Student: The target is the FKBP-type PPIase domain of trigger factor from Aromatoleum aromaticum: GDRVVIDFAGRKDGELFEGGKAQDFPFVIGAGSMLKDFESAVGGLKVGETKTFEMTFPEDYHAADLAGQKVEFEITVKGVEAPILP

The starting antibody Fv, numbered sequentially along each chain, is: VH: QVQLVQSGAEVKKPGSSVKVSCKASGGYDYFGYFGWVRQAPGQGLEWVGSVLVLFRTPNYARKFQGRVTITADKSSNIAYMELTSLRFEDTAVYYCARQDFIFDEKTKKYKLTGFKVWGQGTTVTVSS VL: QSALTQPPSASGSPGQSVTISCTGTYNNIKNYRSISWYQQHAGKVPKLMIFEDSERPSGVPDRFSGSKSGNTASLTVSGLQAEDEADYYCSSFAKSLKEWVFGGGTKLTVL

Predicted starting complex, target first:
């Protein structure tokens, strides 16, 4: 349930790909709003820690240069925010 | 869980433009797509285009290439579809819809859902 | 004209099974990927029933099943119920077009 804020950078064959980088990107752990690999990478990290993981995009992904390709993401946790109830 | 709320109905003259918004609330998959699908009165479903949320990379049906622009604002999680040079045959309900990823543990691959979550539709009427 | 062909109508009685076909009009089986099926009741938004040829989203009864053989995908509705009366659309990503395409739709009537 916690909301986390991350930086990430995605690379294909060592090169940043367009749109693969973001700063201060928020998401809620366990809400199903992010890829399993992103949630797993964050799940054991403290603020300031960095983790790298690989993933393969589906063959029918619309970004043709990424479809079926293996990419590497580097994630850094920037903050953790308690849930805000309505 | 995820809800899509679209902007209201539009009445437009031929030759003008329309911009429809679609806001996602709840949990949403930043690797997924905002798709736009239209349905003219008494007709079937027609894909107009999609945009990747995270990478903001659009893809358009060739029929609309040159007349449509689809964008996404990942900070606000709003997608837009702008259709220009409107014609009478553009009269339709325009739906936004989301495709999201799921992970298949057996194959260790991600699969895209089909268009799983749909907005309520925005009626665009083109009349003189 | 749609690149995916469906019969315009289908019918069955309560409790029976009905199969709706969706056939590609281009002669390349690899051209059509990620077959999905949508149910649309009159005046309502479409609902995803099947994706990735045969996967059911959470909340869709197992009496709805999808399959693909050759250049034809099929949606089978078993144990037909009155509420299954709706329009049904297939959809696929057509690789050669780089587009999502929808079939023309099938009106399912429950007699």
């Amino acid at each position: 349930g916690d909301r986390v804020v991350i930086d990430f950078a995605g690379r294909k064959d060592g090169e940043l790909f367009e749109g693969g980088k973001a700063q201060d990107f928020p998401f809620v752990i366990g809400a199903g709003s992010m890829l399993k690999d992103f949630e797993s990478a964050v799940g054991g990290l403290k603020v300031g820690e960095t983790k790298t993981f690989e993933m393969t995009f589906p063959e029918d992904y619309h970004a043709a240069d990424l479809a079926g390709q293996k990419v590497e993401f580097e994630i850094t946790v920037k903050g953790v925010e308690a849930p805000i109830l309505p | 869980q995820v809800q899509l709320v679209q902007s209201g109905a539009e009445v437009k003259k031929p030759g003008s433009s329309v911009k429809v918004s679609c806001k996602a609330s709840g949990g949403y998959d930043y690797f997924g797509y905002f798709g736009w699908v239209r349905q003219a009165p008494g007709q079937g479903l027609e894909w107009v285009g999609s945009v990747l949320v995270l990478f903001r990379t659009p893809n358009y049906a060739r029929k609309f290439q040159g007349r449509v622009t689809i964008t996404a604002d990942k900070s606000s999680n709003i997608a837009y579809m702008e259709l220009t040079s409107l014609r009478f045959e553009d009269t339709a309900v325009y739906y936004c819809a989301r495709q999201d990823f799921i992970f298949d543990e057996k194959t260790k691959k991600y699969k895209l859902t089909g268009f799983k979550v749909w907005g309520q539709g925005t009626t665009v009427t083109v009349s003189s | 004209q749609s690149a995916l062909t469906q019969p315009p109508s289908a019918s069955g009685s309560p409790g029976q099974s009905v199969t709706i076909s969706c056939t590609g009009t281009y002669n390349n089986i690899k051209n059509y990927r990620s077959i999905s099926w949508y149910q649309q009741h009159a005046g309502k938004v479409p609902k995803l029933m099947i994706f990735e040829d045969s996967e059911r989203p959470s909340g869709v009864p197992d009496r709805f099943s999808g399959s693909k053989s050759g250049n034809t995908a099929s949606l089978t509705v078993s144990g037909l119920q009155a509420e299954d009366e709706a329009d049904y659309y297939c959809s696929s990503f057509a690789k050669s077009l780089k587009e999502w395409v929808f079939g023309g739709g099938t009106k399912l009537t429950v007699l």

Tutor: All structures and binding effects here are computed estimates that experiments would have to confirm.

Student: What is the predicted verdict on heavy-chain F103Y: a help, a hindrance, or neither?

Tutor: Neither, really. The mutation adds a hydroxyl to a CDR-H3 ring, but the antibody has no reliable modelled placement with or without it, so there are no contacts to compare. The starting design remains the parent.

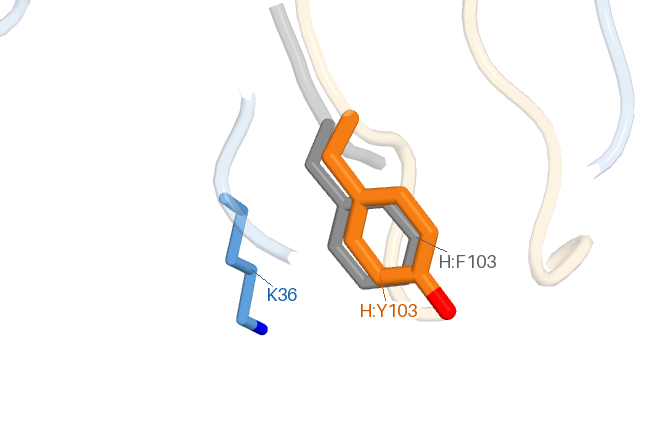
Heavy-chain F103Y near target K36, with the old side chain gray, the new one orange and target residues blue. Only one of the repeated predictions is pictured each time, with dashes for its possible hydrogen bonds; the discussion ignores those that don't recur across predictions.

Student: Is light-chain K98R expected to strengthen or weaken the complex?

Tutor: Strengthen it, in the prediction. A well-defined complex now appears, with this CDR-L3 arginine hydrogen-bonding to the backbone of target Y61 and H62 and resting against A64. Both side chains are positive, so the advantage probably lies in arginine's longer reach and broader array of hydrogen-bond donors. This mutant becomes the parent.

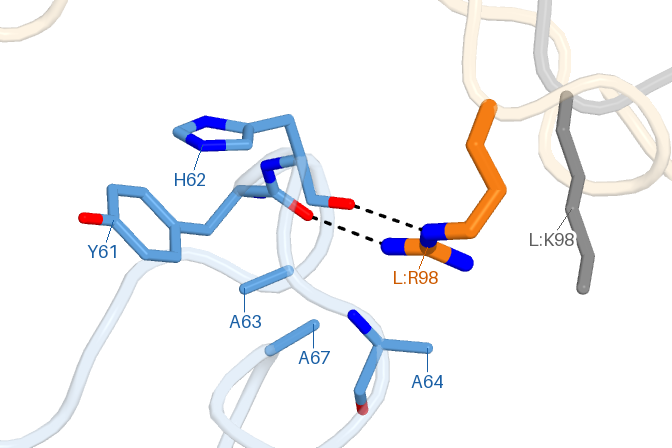
Light-chain K98R with target Y61, H62, A63 and A64.

Student: Should light-chain R98Y be considered a downgrade from that parent?

Tutor: Yes, a large predicted downgrade. The arginine's backbone hydrogen bonds go, and the whole placement becomes uncertain again. A rigid ring with a hydroxyl apparently cannot stand in for the guanidinium group, so R98 stays.

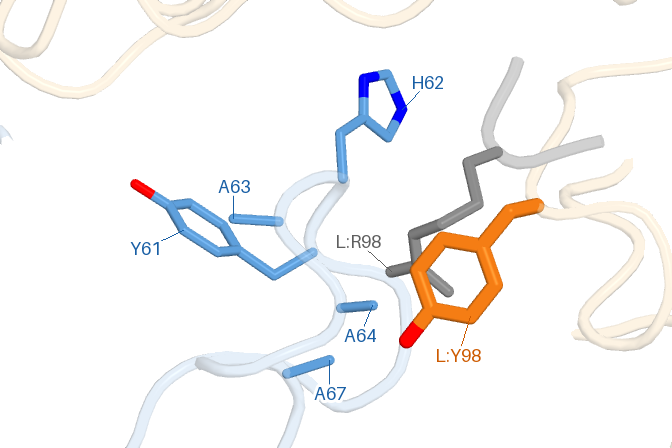
Light-chain R98Y with target Y61, H62, A63 and A64.

Student: In which direction does heavy-chain F101V move predicted binding?

Tutor: Upward. In CDR-H3, valine touches the same target residues as phenylalanine did, L35, P58 and Y61, but the antibody shifts. Heavy-chain Y30 gains a backbone-to-backbone hydrogen bond with target S33 and contact with M34, while heavy-chain F31 reaches target F57. In exchange, heavy-chain Y33 loses its hydrogen bond to target H62, and heavy-chain F55 leaves target F8 and F57. The smaller side chain may let CDR-H1 settle more closely. V101 is carried forward.

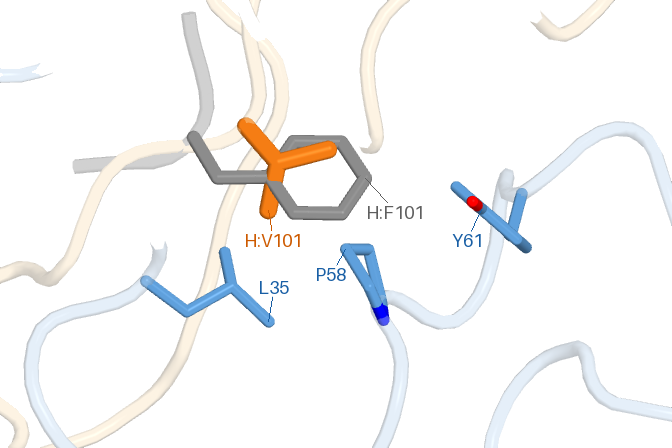
Heavy-chain F101V with target L35, P58 and Y61.

Student: True or false: heavy-chain Y110K makes the antibody a weaker predicted binder.

Tutor: True, much weaker. This CDR-H3 tyrosine lies against target L35, D37, M55 and P58, and hydrogen-bonds to both the side chain and backbone of D37. Lysine forms a salt bridge with D37 and still touches M55 and P58, but gives up L35 and the backbone bond. Heavy-chain Y30 also loses its bond to target S33. A charge pair seems poor compensation for a ring that serves greasy and polar neighbors at once, and Y110 stays.

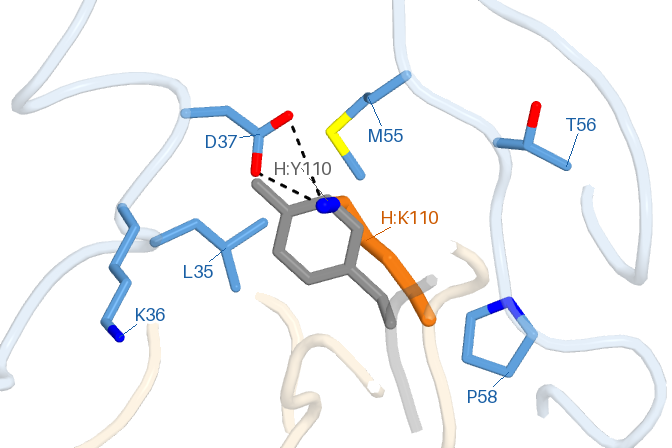
Heavy-chain Y110K with target L35, D37, M55 and P58.

Student: Does light-chain R33Y help, hinder, or do neither in the model?

Tutor: It helps. Both residues at this CDR-L1 position lie against target E59 and D60. Arginine might look like the natural partner for those acids, but it forms no salt bridge here, and a flat ring may cover the loop better. Heavy-chain F55 also regains target F57. This is the new parent.

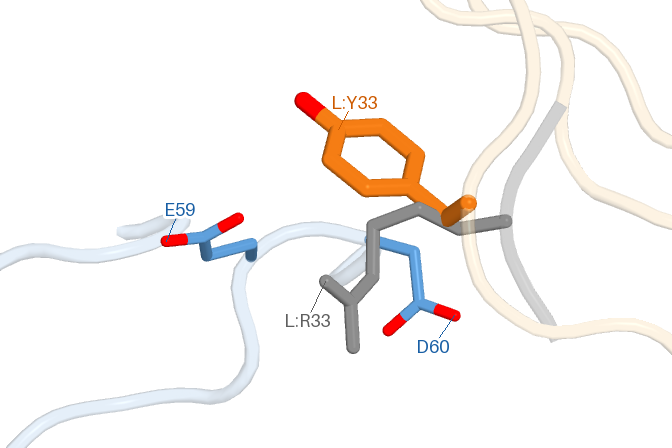
Light-chain R33Y with target E59 and D60.

Student: Would light-chain S34P strengthen or weaken the modelled complex?

Tutor: Weaken it. Neither serine nor proline at this CDR-L1 site makes steady contact with the target, although heavy-chain F55 loses target F57. Proline could alter the loop's shape, but the contacts offer no clear explanation. Serine stays.

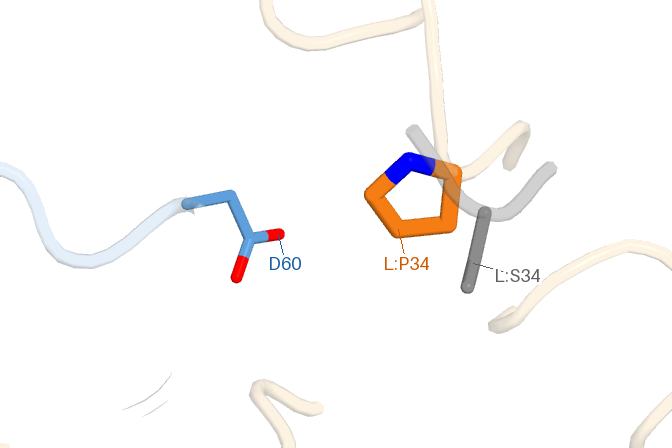
Light-chain S34P near target D60.

Student: Are heavy-chain L52I, F103W and L112V together a predicted downgrade?

Tutor: No, essentially a lateral move. In CDR-H2, I52 keeps target Y61 and A63 but drops H62. In CDR-H3, W103 meets target K36 just as phenylalanine did, and the shorter V112 keeps target P58 and D60 but drops Y61. These look like tolerable trims, and the parent is unchanged.

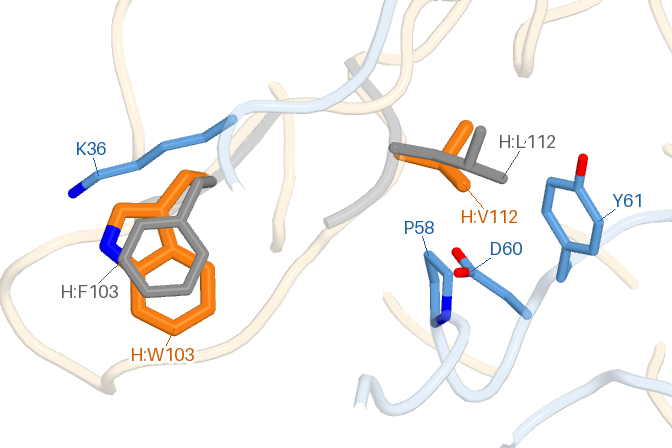
Heavy-chain L112V and F103W with target K36, P58, D60 and Y61.

Student: Which way does computed binding go with heavy-chain D29N?

Tutor: Neither way. The CDR-H1 aspartate only grazes target G32, S33 and L35. Asparagine's amide can donate a hydrogen bond, and it forms one with the backbone of G32, but that brings no clear benefit. The mutation is set aside.

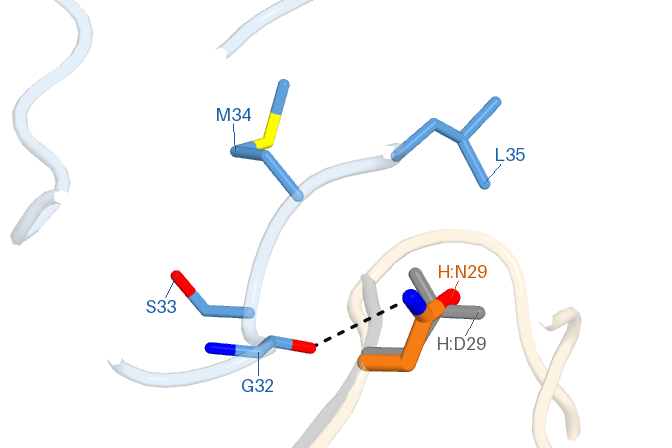
Heavy-chain D29N with target G32, S33 and L35.

Student: True or false: heavy-chain F31L, F55N and K111H with light-chain R98G weaken predicted binding.

Tutor: True, by a wide margin. Heavy-chain F31, in CDR-H1, fills a hydrophobic pocket of target M34, L35, F38, F57 and F73. Leucine keeps L35 and F57 and adds M55, but misses the rest. Heavy-chain F55, in CDR-H2, touches target F17, G19, F57, Y61 and L66, whereas asparagine reaches only E18. Heavy-chain 111 skims target P58 either way, and light-chain G98 loses the arginine's hold on target Y61 and A64. The antibody shifts too. Lost aromatic burial and the missing arginine are both plausible causes, but cannot be separated. None of these mutations is kept.

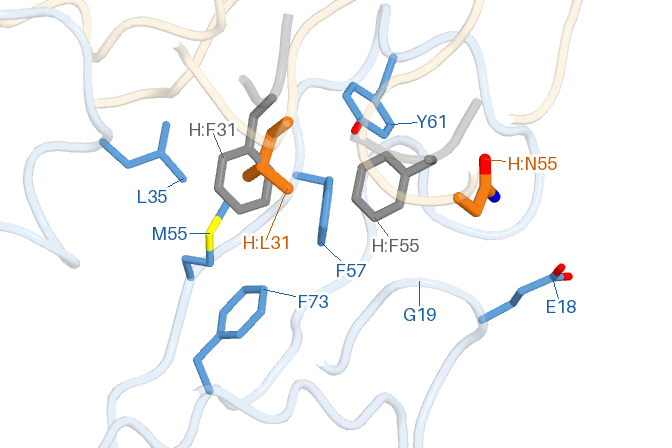
Heavy-chain F31L and F55N with target E18, L35, F57 and F73.

Student: What is the computed verdict on heavy-chain Y33F, Q99E and F103W?

Tutor: Neither a help nor a hindrance. In CDR-H1, F33 adds target Y61 to the tyrosine's contact with H62. In CDR-H3, E99 hydrogen-bonds to H62, which glutamine only brushed, and W103 stays against target K36. Heavy-chain F55 loses target F57, so gains and losses may cancel. The parent stands.

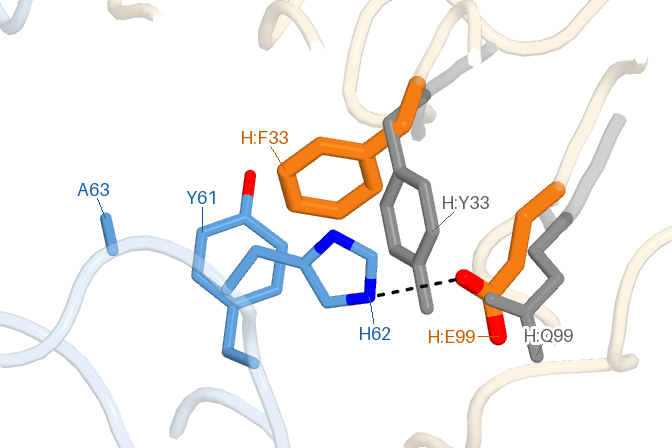
Heavy-chain Y33F and Q99E with target Y61, H62 and A63.

Student: Do heavy-chain Y28I, D29N, Y33F and F103W strengthen or weaken the predicted complex?

Tutor: They strengthen it. In CDR-H1, I28 grazes target S33 where tyrosine grazed G32 and S33, N29 bonds to the G32 backbone, and F33 has a lighter touch on H62 than tyrosine had. W103 keeps target K36. Only Y28I has not already appeared in a neutral mutant, but it is not tested alone, and the contacts hardly explain the gain. All four enter the parent.

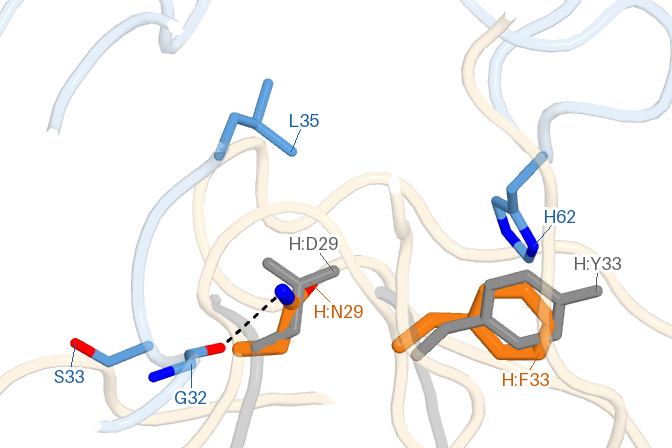
Heavy-chain D29N and Y33F with target G32, S33 and H62.

Student: Should we expect heavy-chain R56E, Q99E and K116D to be a downgrade?

Tutor: No, a predicted upgrade. E99 touches and hydrogen-bonds to target H62, where this parent's glutamine has no steady contact. Positions 56 in CDR-H2 and 116 in CDR-H3 stay clear of the target before and after. Elsewhere, heavy-chain N29 now bonds to target G32 through its own backbone, and heavy-chain L52 leaves target H62 and A63. Since Q99E makes its bond in a neutral mutant too, the overall shift toward negative charge may matter as well. All three are carried forward.

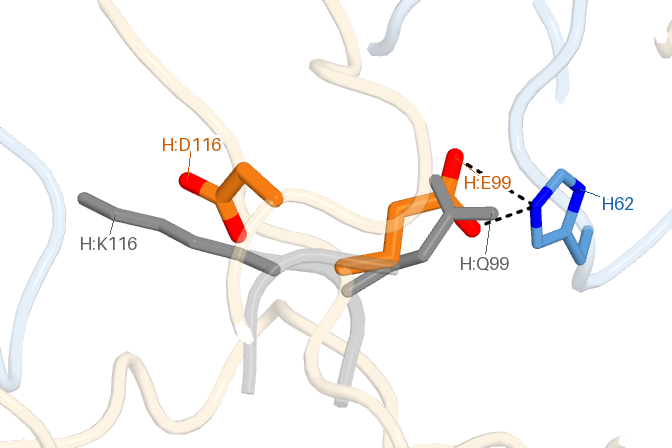
Heavy-chain Q99E and K116D with target H62.

Student: In which direction do heavy-chain I28Y, F33Y, F55Y and K111H take modelled binding?

Tutor: Downward. Positions 28 and 111 remain peripheral. Y33 adds hydrogen bonds to the backbone of target H62 and A63. Y55 bonds to the G19 backbone, but trades target F17 and L66 for E18. Heavy-chain L112 and light-chain W100 also lose target H62. The new hydroxyl bonds may not repay the lost nonpolar contact, though no single mutation can be blamed. The parent stays.

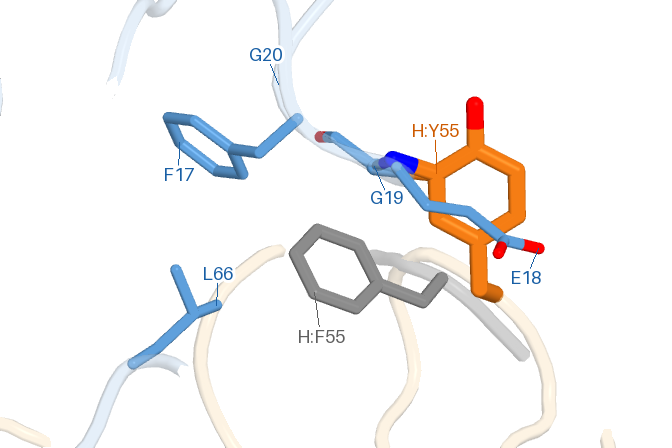
Heavy-chain F55Y with target F17, E18, G19 and L66.

Student: True or false: heavy-chain L52I, V53L and L112V give a weaker binder in the prediction.

Tutor: True. I52 adds target A63 to its Y61 contact, position 53 stays off the target, and V112 no longer reaches H62. Heavy-chain N29 also loses its bond to target G32, and heavy-chain E105 its salt bridge with target K36. L52I and L112V were tolerated earlier, so V53L or the changed parent could be responsible. These are not kept.

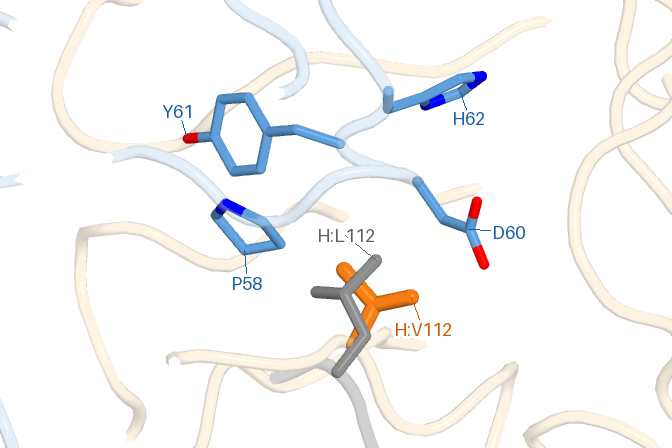
Heavy-chain L112V with target P58, D60, Y61 and H62.

Student: Is heavy-chain L52I with light-chain S34P and W100V a predicted help, a hindrance, or neither?

Tutor: Neither. Heavy-chain I52 again adds target A63, and light-chain 34 grazes target D60 as either residue. In CDR-L3, the small V100 only brushes target H62, which tryptophan lay against. Heavy-chain E99 loses its hydrogen bond to H62 while heavy-chain S50 gains one, perhaps compensating. The proline that hurt alone is tolerated in this setting, but the parent is retained.

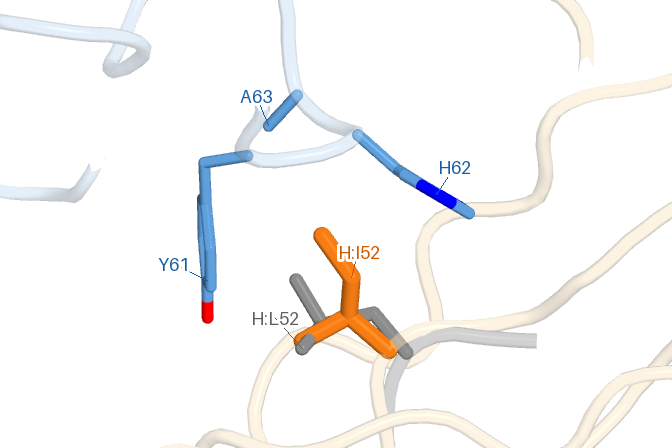
Heavy-chain L52I with target Y61, H62 and A63.

Student: Do heavy-chain E99Y and Y110K with light-chain Y33N strengthen or weaken the computed complex?

Tutor: They weaken it greatly, leaving no dependable placement. In the parent, heavy-chain E99 bonds to target H62, heavy-chain Y110 bonds to target D37, and light-chain Y33 covers target E59 and D60. Y110K is very damaging alone, so it probably contributes, but the others' share is unknown. The parent stays.

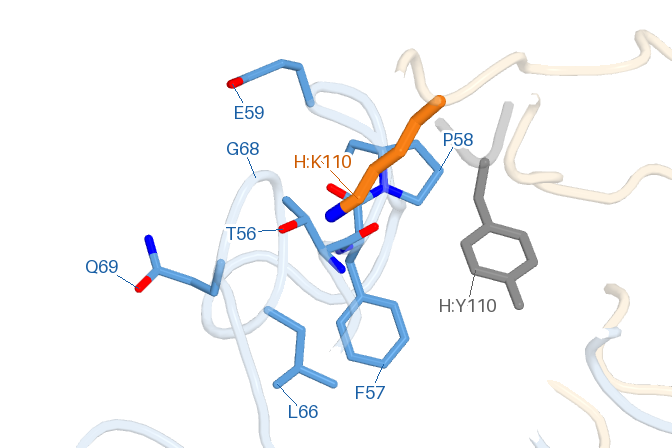
Heavy-chain Y110K, laid onto the parent's pose, with target T56, F57 and P58.

Student: Which design comes out best overall?

Tutor: The current parent, with heavy-chain Y28I, D29N, Y33F, R56E, Q99E, F101V, F103W and K116D, and light-chain R33Y and K98R. Its interface is confidently modelled, and it is predicted to bind far better than the start: VH: QVQLVQSGAEVKKPGSSVKVSCKASGGINYFGFFGWVRQAPGQGLEWVGSVLVLFETPNYARKFQGRVTITADKSSNIAYMELTSLRFEDTAVYYCAREDVIWDEKTKKYKLTGFDVWGQGTTVTVSS VL: QSALTQPPSASGSPGQSVTISCTGTYNNIKNYYSISWYQQHAGKVPKLMIFEDSERPSGVPDRFSGSKSGNTASLTVSGLQAEDEADYYCSSFAKSLREWVFGGGTKLTVL

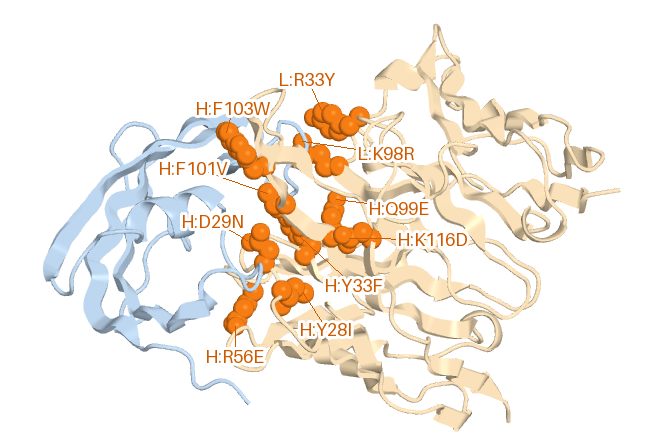
The final complex, with the target pale blue, the antibody pale orange and side chains that differ from the start as orange spheres.

Student: So what does this target want from a binder?

Tutor: The predictions favor hydrophobic side chains on its greasy surface: heavy-chain F31 in the pocket of target M34, L35, F38, F57 and F73, heavy-chain F55 against target F17 and L66, and heavy-chain Y30 and L54 against target F25. Heavy-chain N29 and Y30 also pair their backbones with target G32 and S33, and heavy-chain W103 and E105 meet target K36.

Single mutations give the clearest preferences: arginine at light-chain 98 for the target Y61 backbone, tyrosine at heavy-chain 110 for target D37 and its nonpolar neighbors, a small valine at heavy-chain 101 beside target L35, and tyrosine at light-chain 33 over target E59 and D60. Target H62 is surrounded by heavy-chain F33, E99 and L112 and light-chain F93 and W100, with some room for substitution.

The predictions argue against replacing light-chain R98 or swapping heavy-chain Y110 for lysine and, less certainly, against shrinking heavy-chain F31 or making F55 polar. Above all, they disfavor giving up a well-seated ring for a new salt bridge or hydrogen bond.